Mutating a nanobody against a Coriobacteriales toxin

The target is a toxin from Coriobacteriales, possibly a single domain of it: MVKVHDRVTKRHPELSVAGIRRAWDNRVAMALRETSEQDFYIAIGFDDRGRELEMVSVVEDDGTILIFHAMTPPSKKTLFELGIRGGSR

The starting nanobody, numbered sequentially rather than by an antibody scheme: QVQLVESGGGLVQAGGSLRLSCAASGFTGSISLSAWYRQAPGKEREWVAAINGRDGGTRYADSVKGRFTISRDNAKNTVYLQMNSLKPEDTAVYYCNVWIKLPSNLVYDYWGQGTQVTVSA

All structures and effects on binding here are computed predictions, and none has been tested by experiment.

Is D55K, in the binder's CDR2 loop, bad news for binding? Prediction: no, binding improves. The original Asp55 sits close to the target's Asp61, putting like charges side by side. Lys55 packs against that aspartate and forms a salt bridge, so a likely repulsion becomes an attraction. The binder's Leu33 also gains contact with target Gly63. This mutant becomes the template, the best design so far, on which new mutations are made and judged.

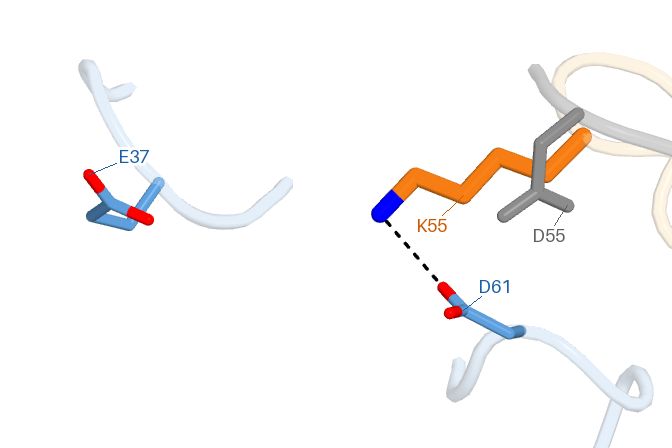
D55K near target Glu37 and Asp61, with the old side chain gray, the new one orange and target residues blue. Only one of the repeated predictions is pictured each time, with dashes for its possible hydrogen bonds; the text follows the consensus of the predictions, so the two can differ.

Does R59F, also in CDR2, disrupt association with the target? Prediction: yes, severely. Arg59 makes a salt bridge and a backbone hydrogen bond with target Asp62, hydrogen bonds to Thr64 and touches Met1. Phenylalanine rests against the target's Asp61, Asp62 and Gly63 without those bonds, and the binder's Asn52 loses its hydrogen bond too. The rigid ring seems to unsettle the surrounding loop.

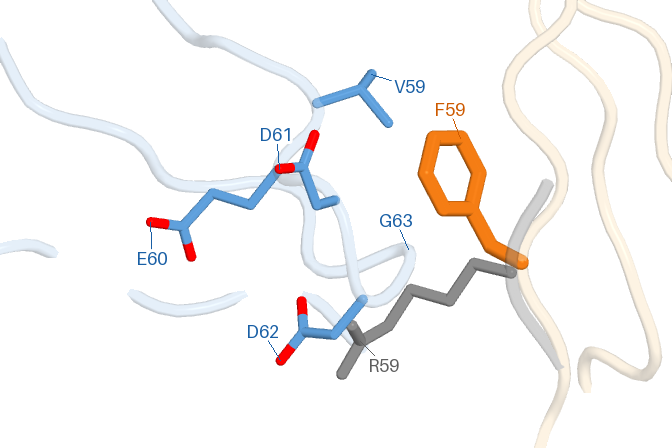
R59F beside target Val59 through Gly63, with the old binder laid onto the new pose.

Is L102A, in CDR3, harmful or helpful to the complex? Prediction: helpful. Neither leucine nor alanine keeps a consistent contact with the target here. Elsewhere, the binder's Ala50 settles against target Gly63, but the contacts offer no clear explanation for the gain. The template now carries D55K/L102A.

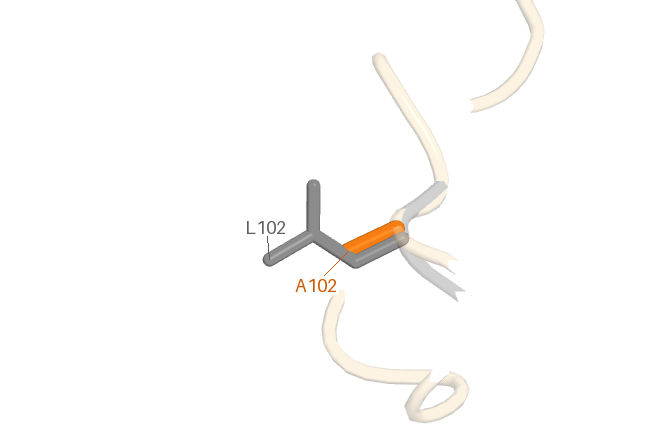
L102A, with no target residue close enough to be drawn.

What does L106M in CDR3 do to affinity? Prediction: nothing meaningful. Leucine and methionine both lean on Leu82, in a helix of the target, suggesting that either hydrophobic side chain can do the job. The template keeps Leu106.

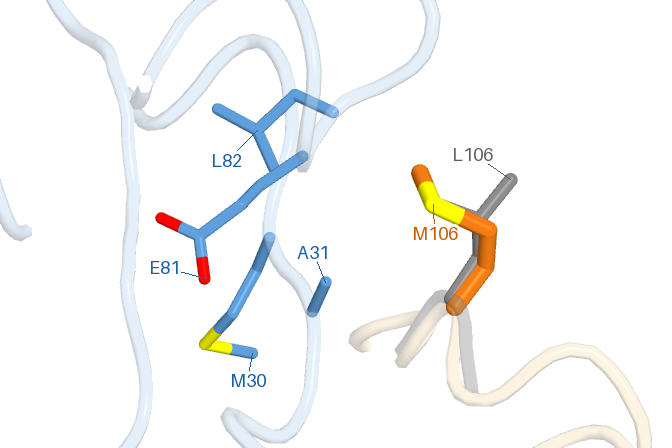
L106M with target Met30, Ala31, Glu81 and Leu82.

How does N52R in CDR2 affect complex formation? Prediction: it is strongly disfavored. Asn52 hydrogen bonds to the backbone of target Glu60 and touches Asp61. Arginine keeps that bond, adds a salt bridge to Asp61 and reaches target Val59 and Gly63. However, the binder's Leu33 and Ala50 lose their packing on Gly63, as does its Arg54 on target Asp39. Making room for the long side chain may cost more than the new contacts return.

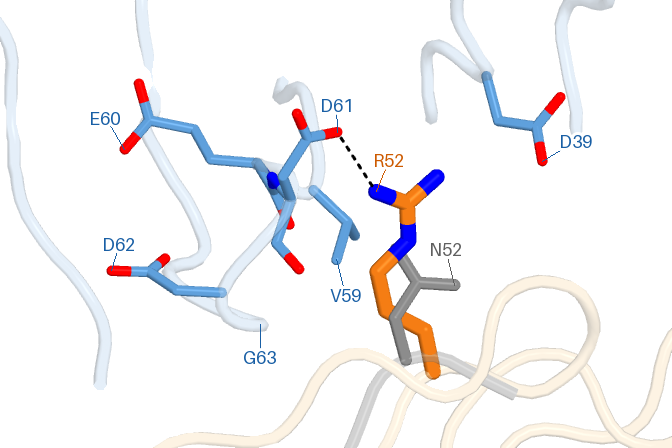
N52R with target Asp39 and Val59 through Gly63.

Should the CDR3 mutant W99L bind worse than the template? Prediction: yes, far worse. Trp99 spreads across a hydrophobic patch formed by the target's Trp24, Met30, Tyr41, Val59 and Ile65. Leucine reaches only Met30 and Tyr41. It has suitably nonpolar chemistry, but is probably too small to cover this surface.

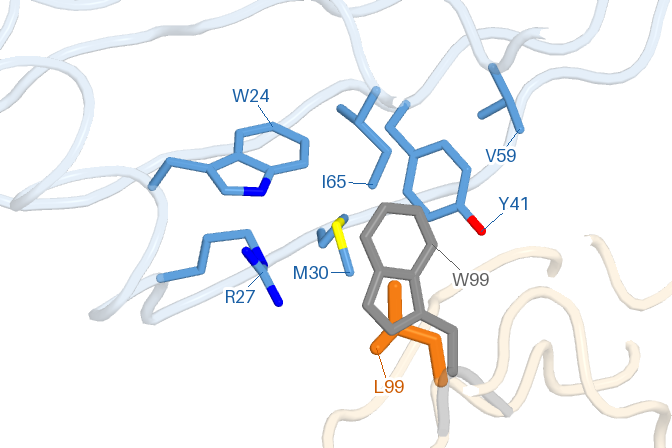
W99L among target Trp24, Met30, Tyr41, Val59 and Ile65.

Is V107L in CDR3 bad news for binding? Prediction: yes, binding suffers badly. Val107 makes a backbone hydrogen bond with Met30, in a strand of the target, and nestles against target Met30, Ala31, Leu32 and Tyr41. The mutant cannot be placed reliably on the target, so its contacts are unknown. Valine's compact, beta-branched shape suits strand pairing, and leucine may simply not fit.

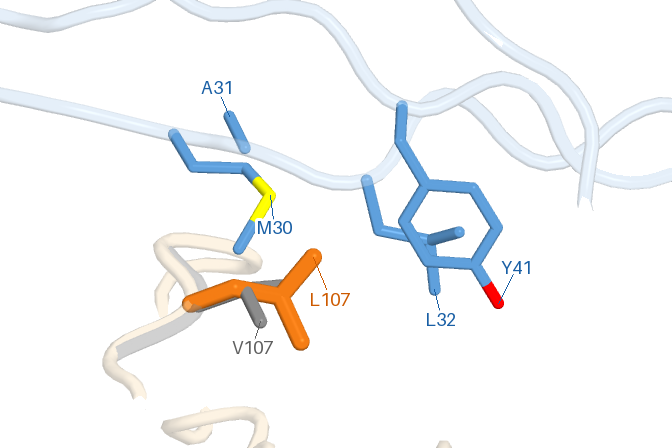
V107L with target Met30, Ala31, Leu32 and Tyr41.

Does S32K, in CDR1, disrupt association? Prediction: no, association is essentially unaffected. Serine's hydrogen bond to target Tyr41 gives way to lysine packing on the same residue. That may be a fair trade, even though the binder also loses the Ala50 contact with target Gly63 and the Arg59 bond to target Thr64. Ser32 stays.

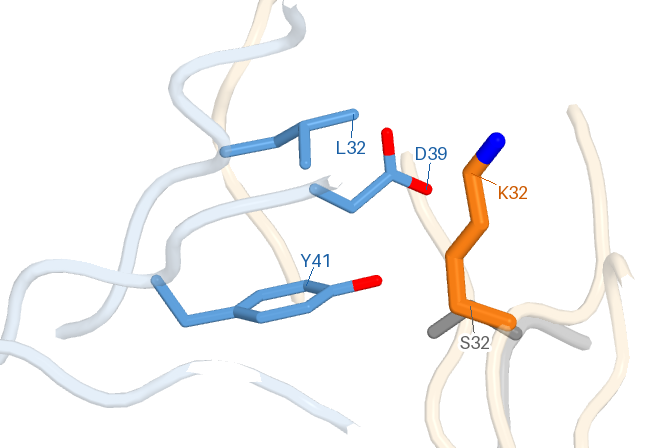
S32K near target Leu32, Asp39 and Tyr41.

Is L106E harmful or helpful to the complex? Prediction: harmful. Glutamate gives up leucine's contact with target Leu82 and only grazes Met30 and Ala31, while the binder's Arg59 loses its bond to target Thr64. Since methionine is tolerated here, the likely problem is a charge where the target offers a hydrophobic partner.

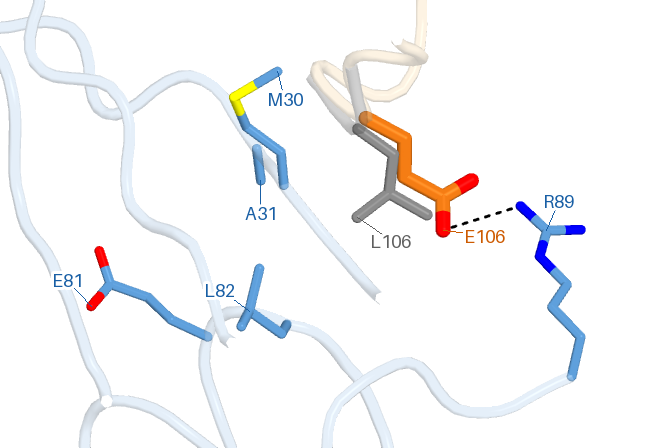
L106E with target Met30, Ala31, Glu81, Leu82 and Arg89.

What does L33Q in CDR1 do to affinity? Prediction: it lowers it. Leu33 lies against the target's Gly63 and Ile65, whereas glutamine makes only glancing contact with Val59 and Gly63. Although similar in size, a polar amide appears to be a poor substitute on this nonpolar surface.

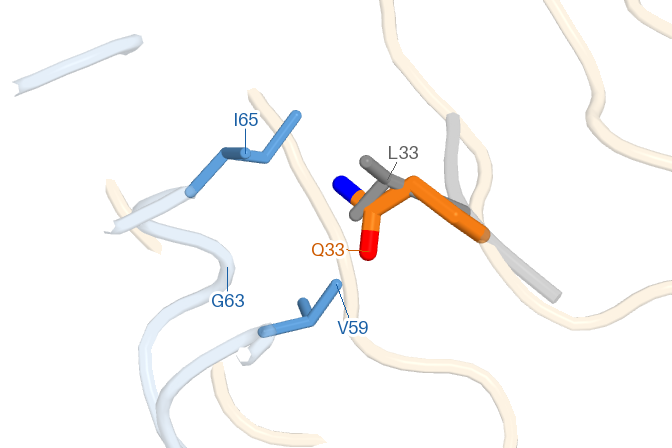
L33Q beside target Val59, Gly63 and Ile65.

How does D109S in CDR3 affect complex formation? Prediction: it is disfavored. Asp109 forms a salt bridge with Arg27 in a target loop, which the shorter, neutral serine hardly reaches. The binder's Ala50 also slips off target Gly63, but the missing charge pair is the simplest explanation.

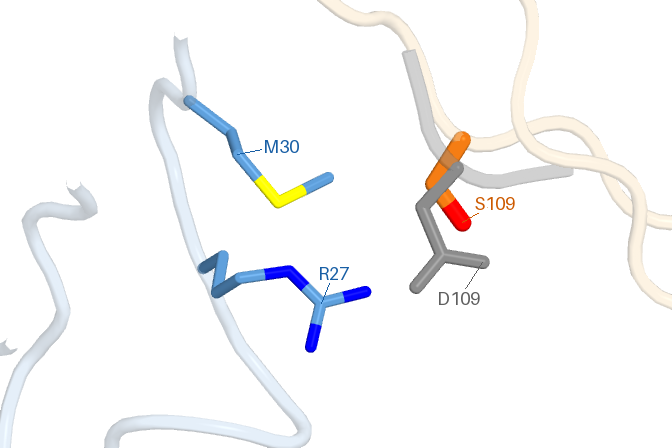
D109S near target Arg27 and Met30.

Should the L33V mutant bind worse than the template? Prediction: yes, worse. Valine touches target Val59 but gives up leucine's packing on Gly63 and Ile65. Taken with the glutamine mutant, this suggests that position 33 needs reach as well as hydrophobic character.

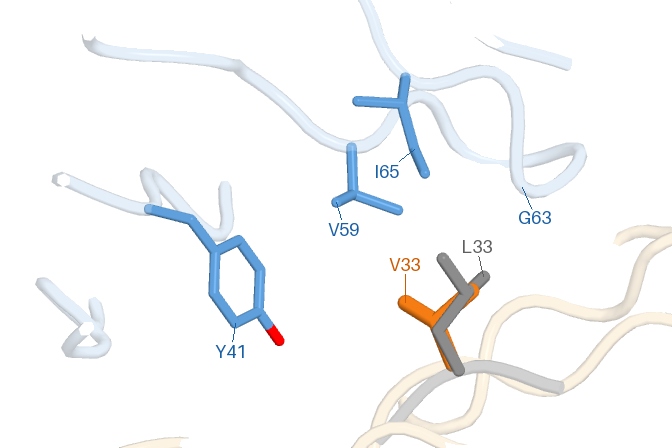
L33V with target Tyr41, Val59, Gly63 and Ile65.

Is R59S bad news for binding? Prediction: no, binding strengthens. Serine gives up arginine's salt bridge with target Asp62 and its contacts with Met1 and Thr64. It keeps the packing and backbone pairing with Asp62, adds a hydrogen bond to that residue's backbone, and removes a positive charge from beside target Lys3. Phenylalanine removes that charge too, so serine's small size and hydrogen bonding probably make the difference. The template becomes D55K/R59S/L102A.

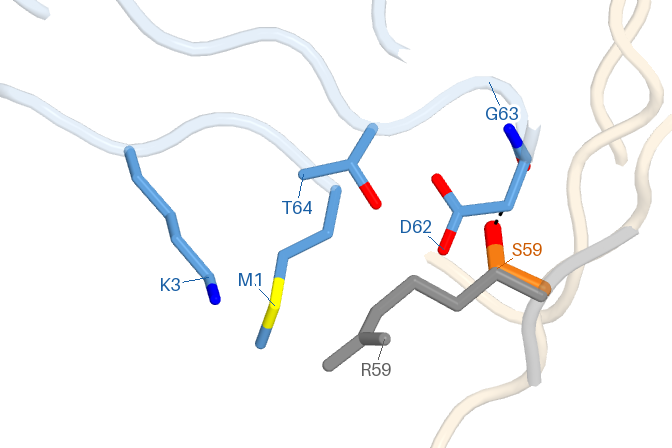
R59S with target Met1, Lys3, Asp62, Gly63 and Thr64.

Does W99M disrupt association with the target? Prediction: yes, to a large degree. Like leucine, methionine holds on to target Met30 and Tyr41 but loses Trp24, Val59 and Ile65. The binder's Arg54 also stops packing against target Asp39. A flexible chain apparently cannot stand in for tryptophan's broad, flat rings.

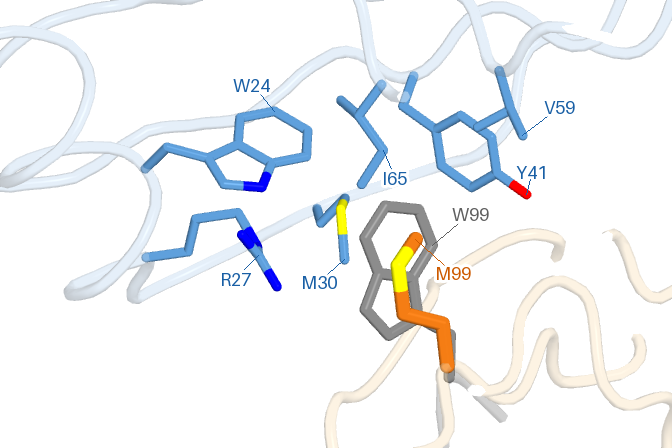
W99M among target Trp24, Met30, Tyr41, Val59 and Ile65.

Is V107G harmful or helpful to the complex? Prediction: very harmful. Glycine removes the side chain that fits against the target's strand and Tyr41, and makes the backbone more flexible. Again, no trustworthy arrangement of the complex emerges. With both a larger and a smaller residue faring badly, the site seems to need something close to valine's shape.

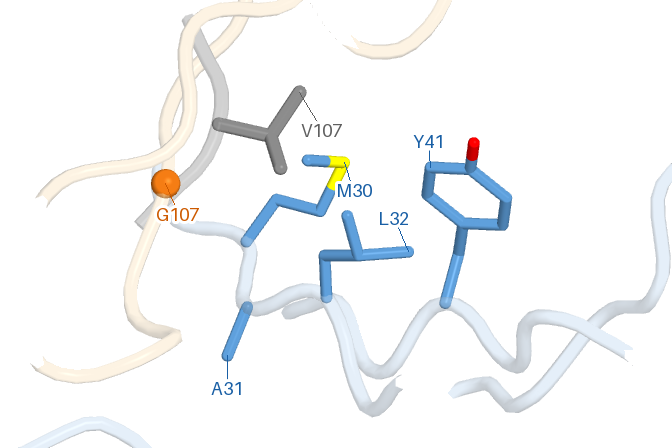
V107G with target Met30, Ala31, Leu32 and Tyr41.

What does G57Y in CDR2 do to affinity? Prediction: it lowers it sharply. Gly57 hydrogen bonds to target Asp61, backbone to backbone, while tyrosine merely rests against that residue. The binder's Leu33 also loses target Gly63 and Ile65, and its Asn52 loses the bond to target Glu60. Glycine may allow a close approach or a backbone conformation that a bulky residue prevents.

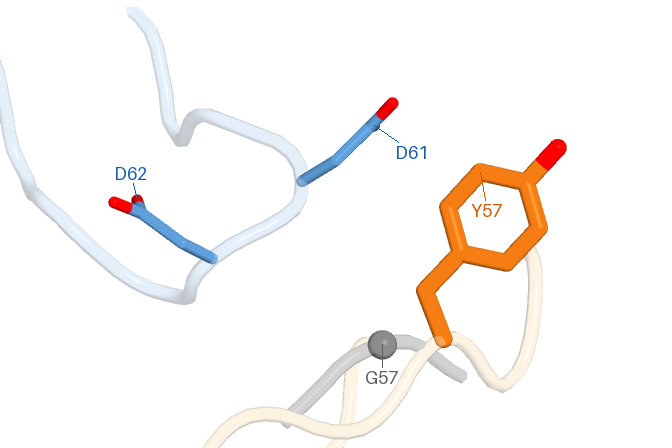
G57Y beside target Asp61 and Asp62.

How does A50G in CDR2 affect complex formation? Prediction: it is disfavored. In this template Ala50 only brushes target Asp62 and Gly63, and glycine retains just the faint contact with Asp62. The binder's Ser32 also swaps its hydrogen bond to target Tyr41 for packing. These small shifts do not clearly explain the loss, though added backbone flexibility could contribute.

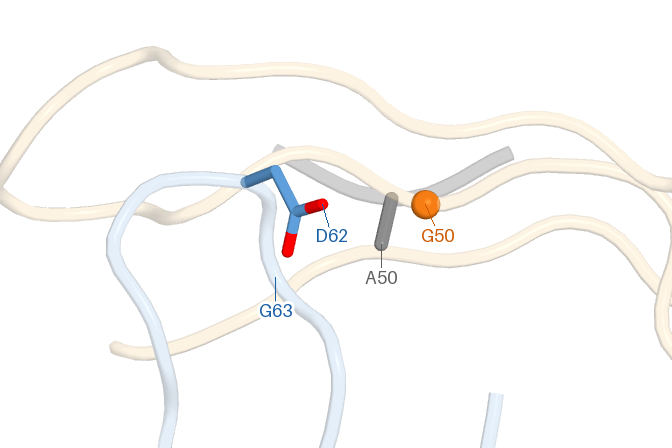
A50G near target Asp62 and Gly63.

Should the N52K mutant bind worse than the template? Prediction: yes, much worse. Lysine forms a salt bridge with target Asp61 and hydrogen bonds to the backbone of Val59 instead of Glu60. Meanwhile, the binder's Leu33, Arg54 and Lys55 lose their packing on target Gly63, Asp39 and Asp61, respectively. As with arginine, a long positive side chain seems to gain its salt bridge at its neighbors' expense.

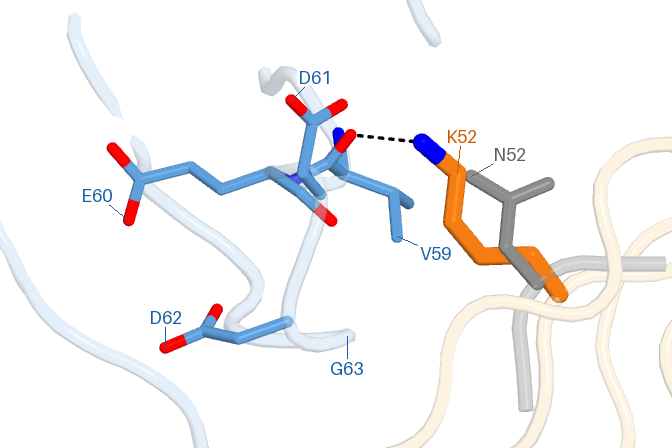
N52K beside target Val59 through Gly63.

Is W99F bad news for binding? Prediction: yes, binding suffers. Phenylalanine preserves contact with target Trp24, Met30, Tyr41 and Ile65 and picks up Arg27, but misses Val59. The binder's Arg54 again loses its packing on target Asp39. The penalty is milder than for leucine or methionine, suggesting that a smaller aromatic ring does part of tryptophan's job.

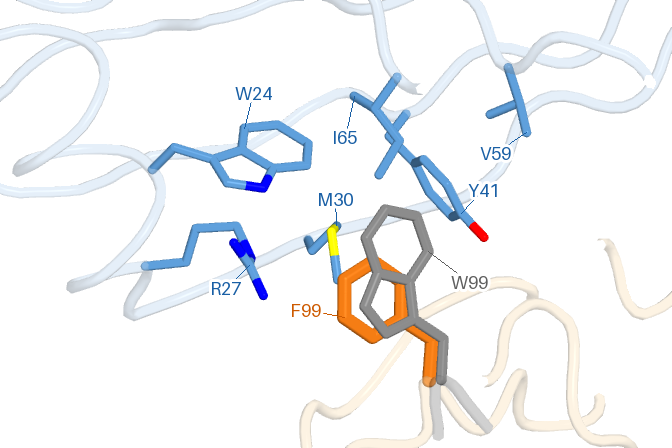
W99F among target Trp24, Arg27, Met30, Tyr41, Val59 and Ile65.

The best design overall is D55K/R59S/L102A, which has a confidently modeled interface and is predicted to bind far better than the starting nanobody.

Its sequence: QVQLVESGGGLVQAGGSLRLSCAASGFTGSISLSAWYRQAPGKEREWVAAINGRKGGTSYADSVKGRFTISRDNAKNTVYLQMNSLKPEDTAVYYCNVWIKAPSNLVYDYWGQGTQVTVSA

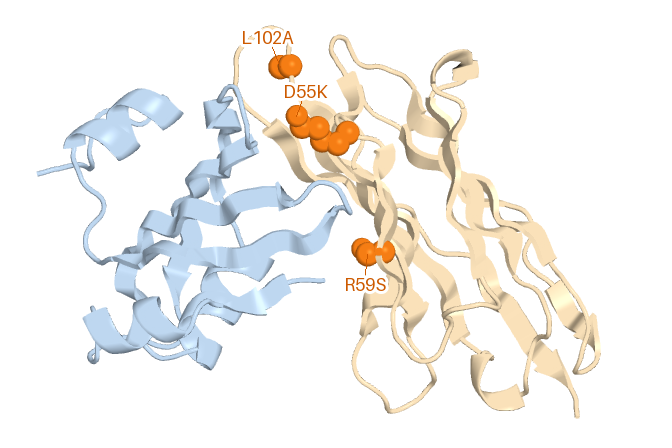
The whole final complex, with the target pale blue, the binder pale orange and the side chains changed by D55K/R59S/L102A as orange spheres.

So what does this target want from a binder? In CDR3, the predictions favor well-fitted hydrophobic side chains: tryptophan at 99 to span the patch around target Met30 and Tyr41, valine at 107 where the backbones pair, and leucine or methionine at 106 against target Leu82. They also favor a negative charge at 109, opposite target Arg27, and alanine over leucine at 102, for reasons that remain unclear. In CDR1, leucine is preferred at 33, while 32 accepts serine or lysine.

Along the target's acidic stretch from Glu60 to Asp62, the predictions favor compact CDR2 residues that hydrogen bond to the target's backbone, namely Asn52, Gly57 and Ser59, with alanine kept at 50. Lysine is preferred to aspartate at 55, although in the final model it packs against target Asp61 without the earlier salt bridge.

The predictions argue against long positive side chains at binder position 52, bulky rings at 57 and 59, a negative charge at 55 or 106, a shorter or polar residue at 33, shrinking Trp99 and resizing Val107. Even beside an acidic loop, a positive charge is expected to help only where it fits without disturbing the contacts around it.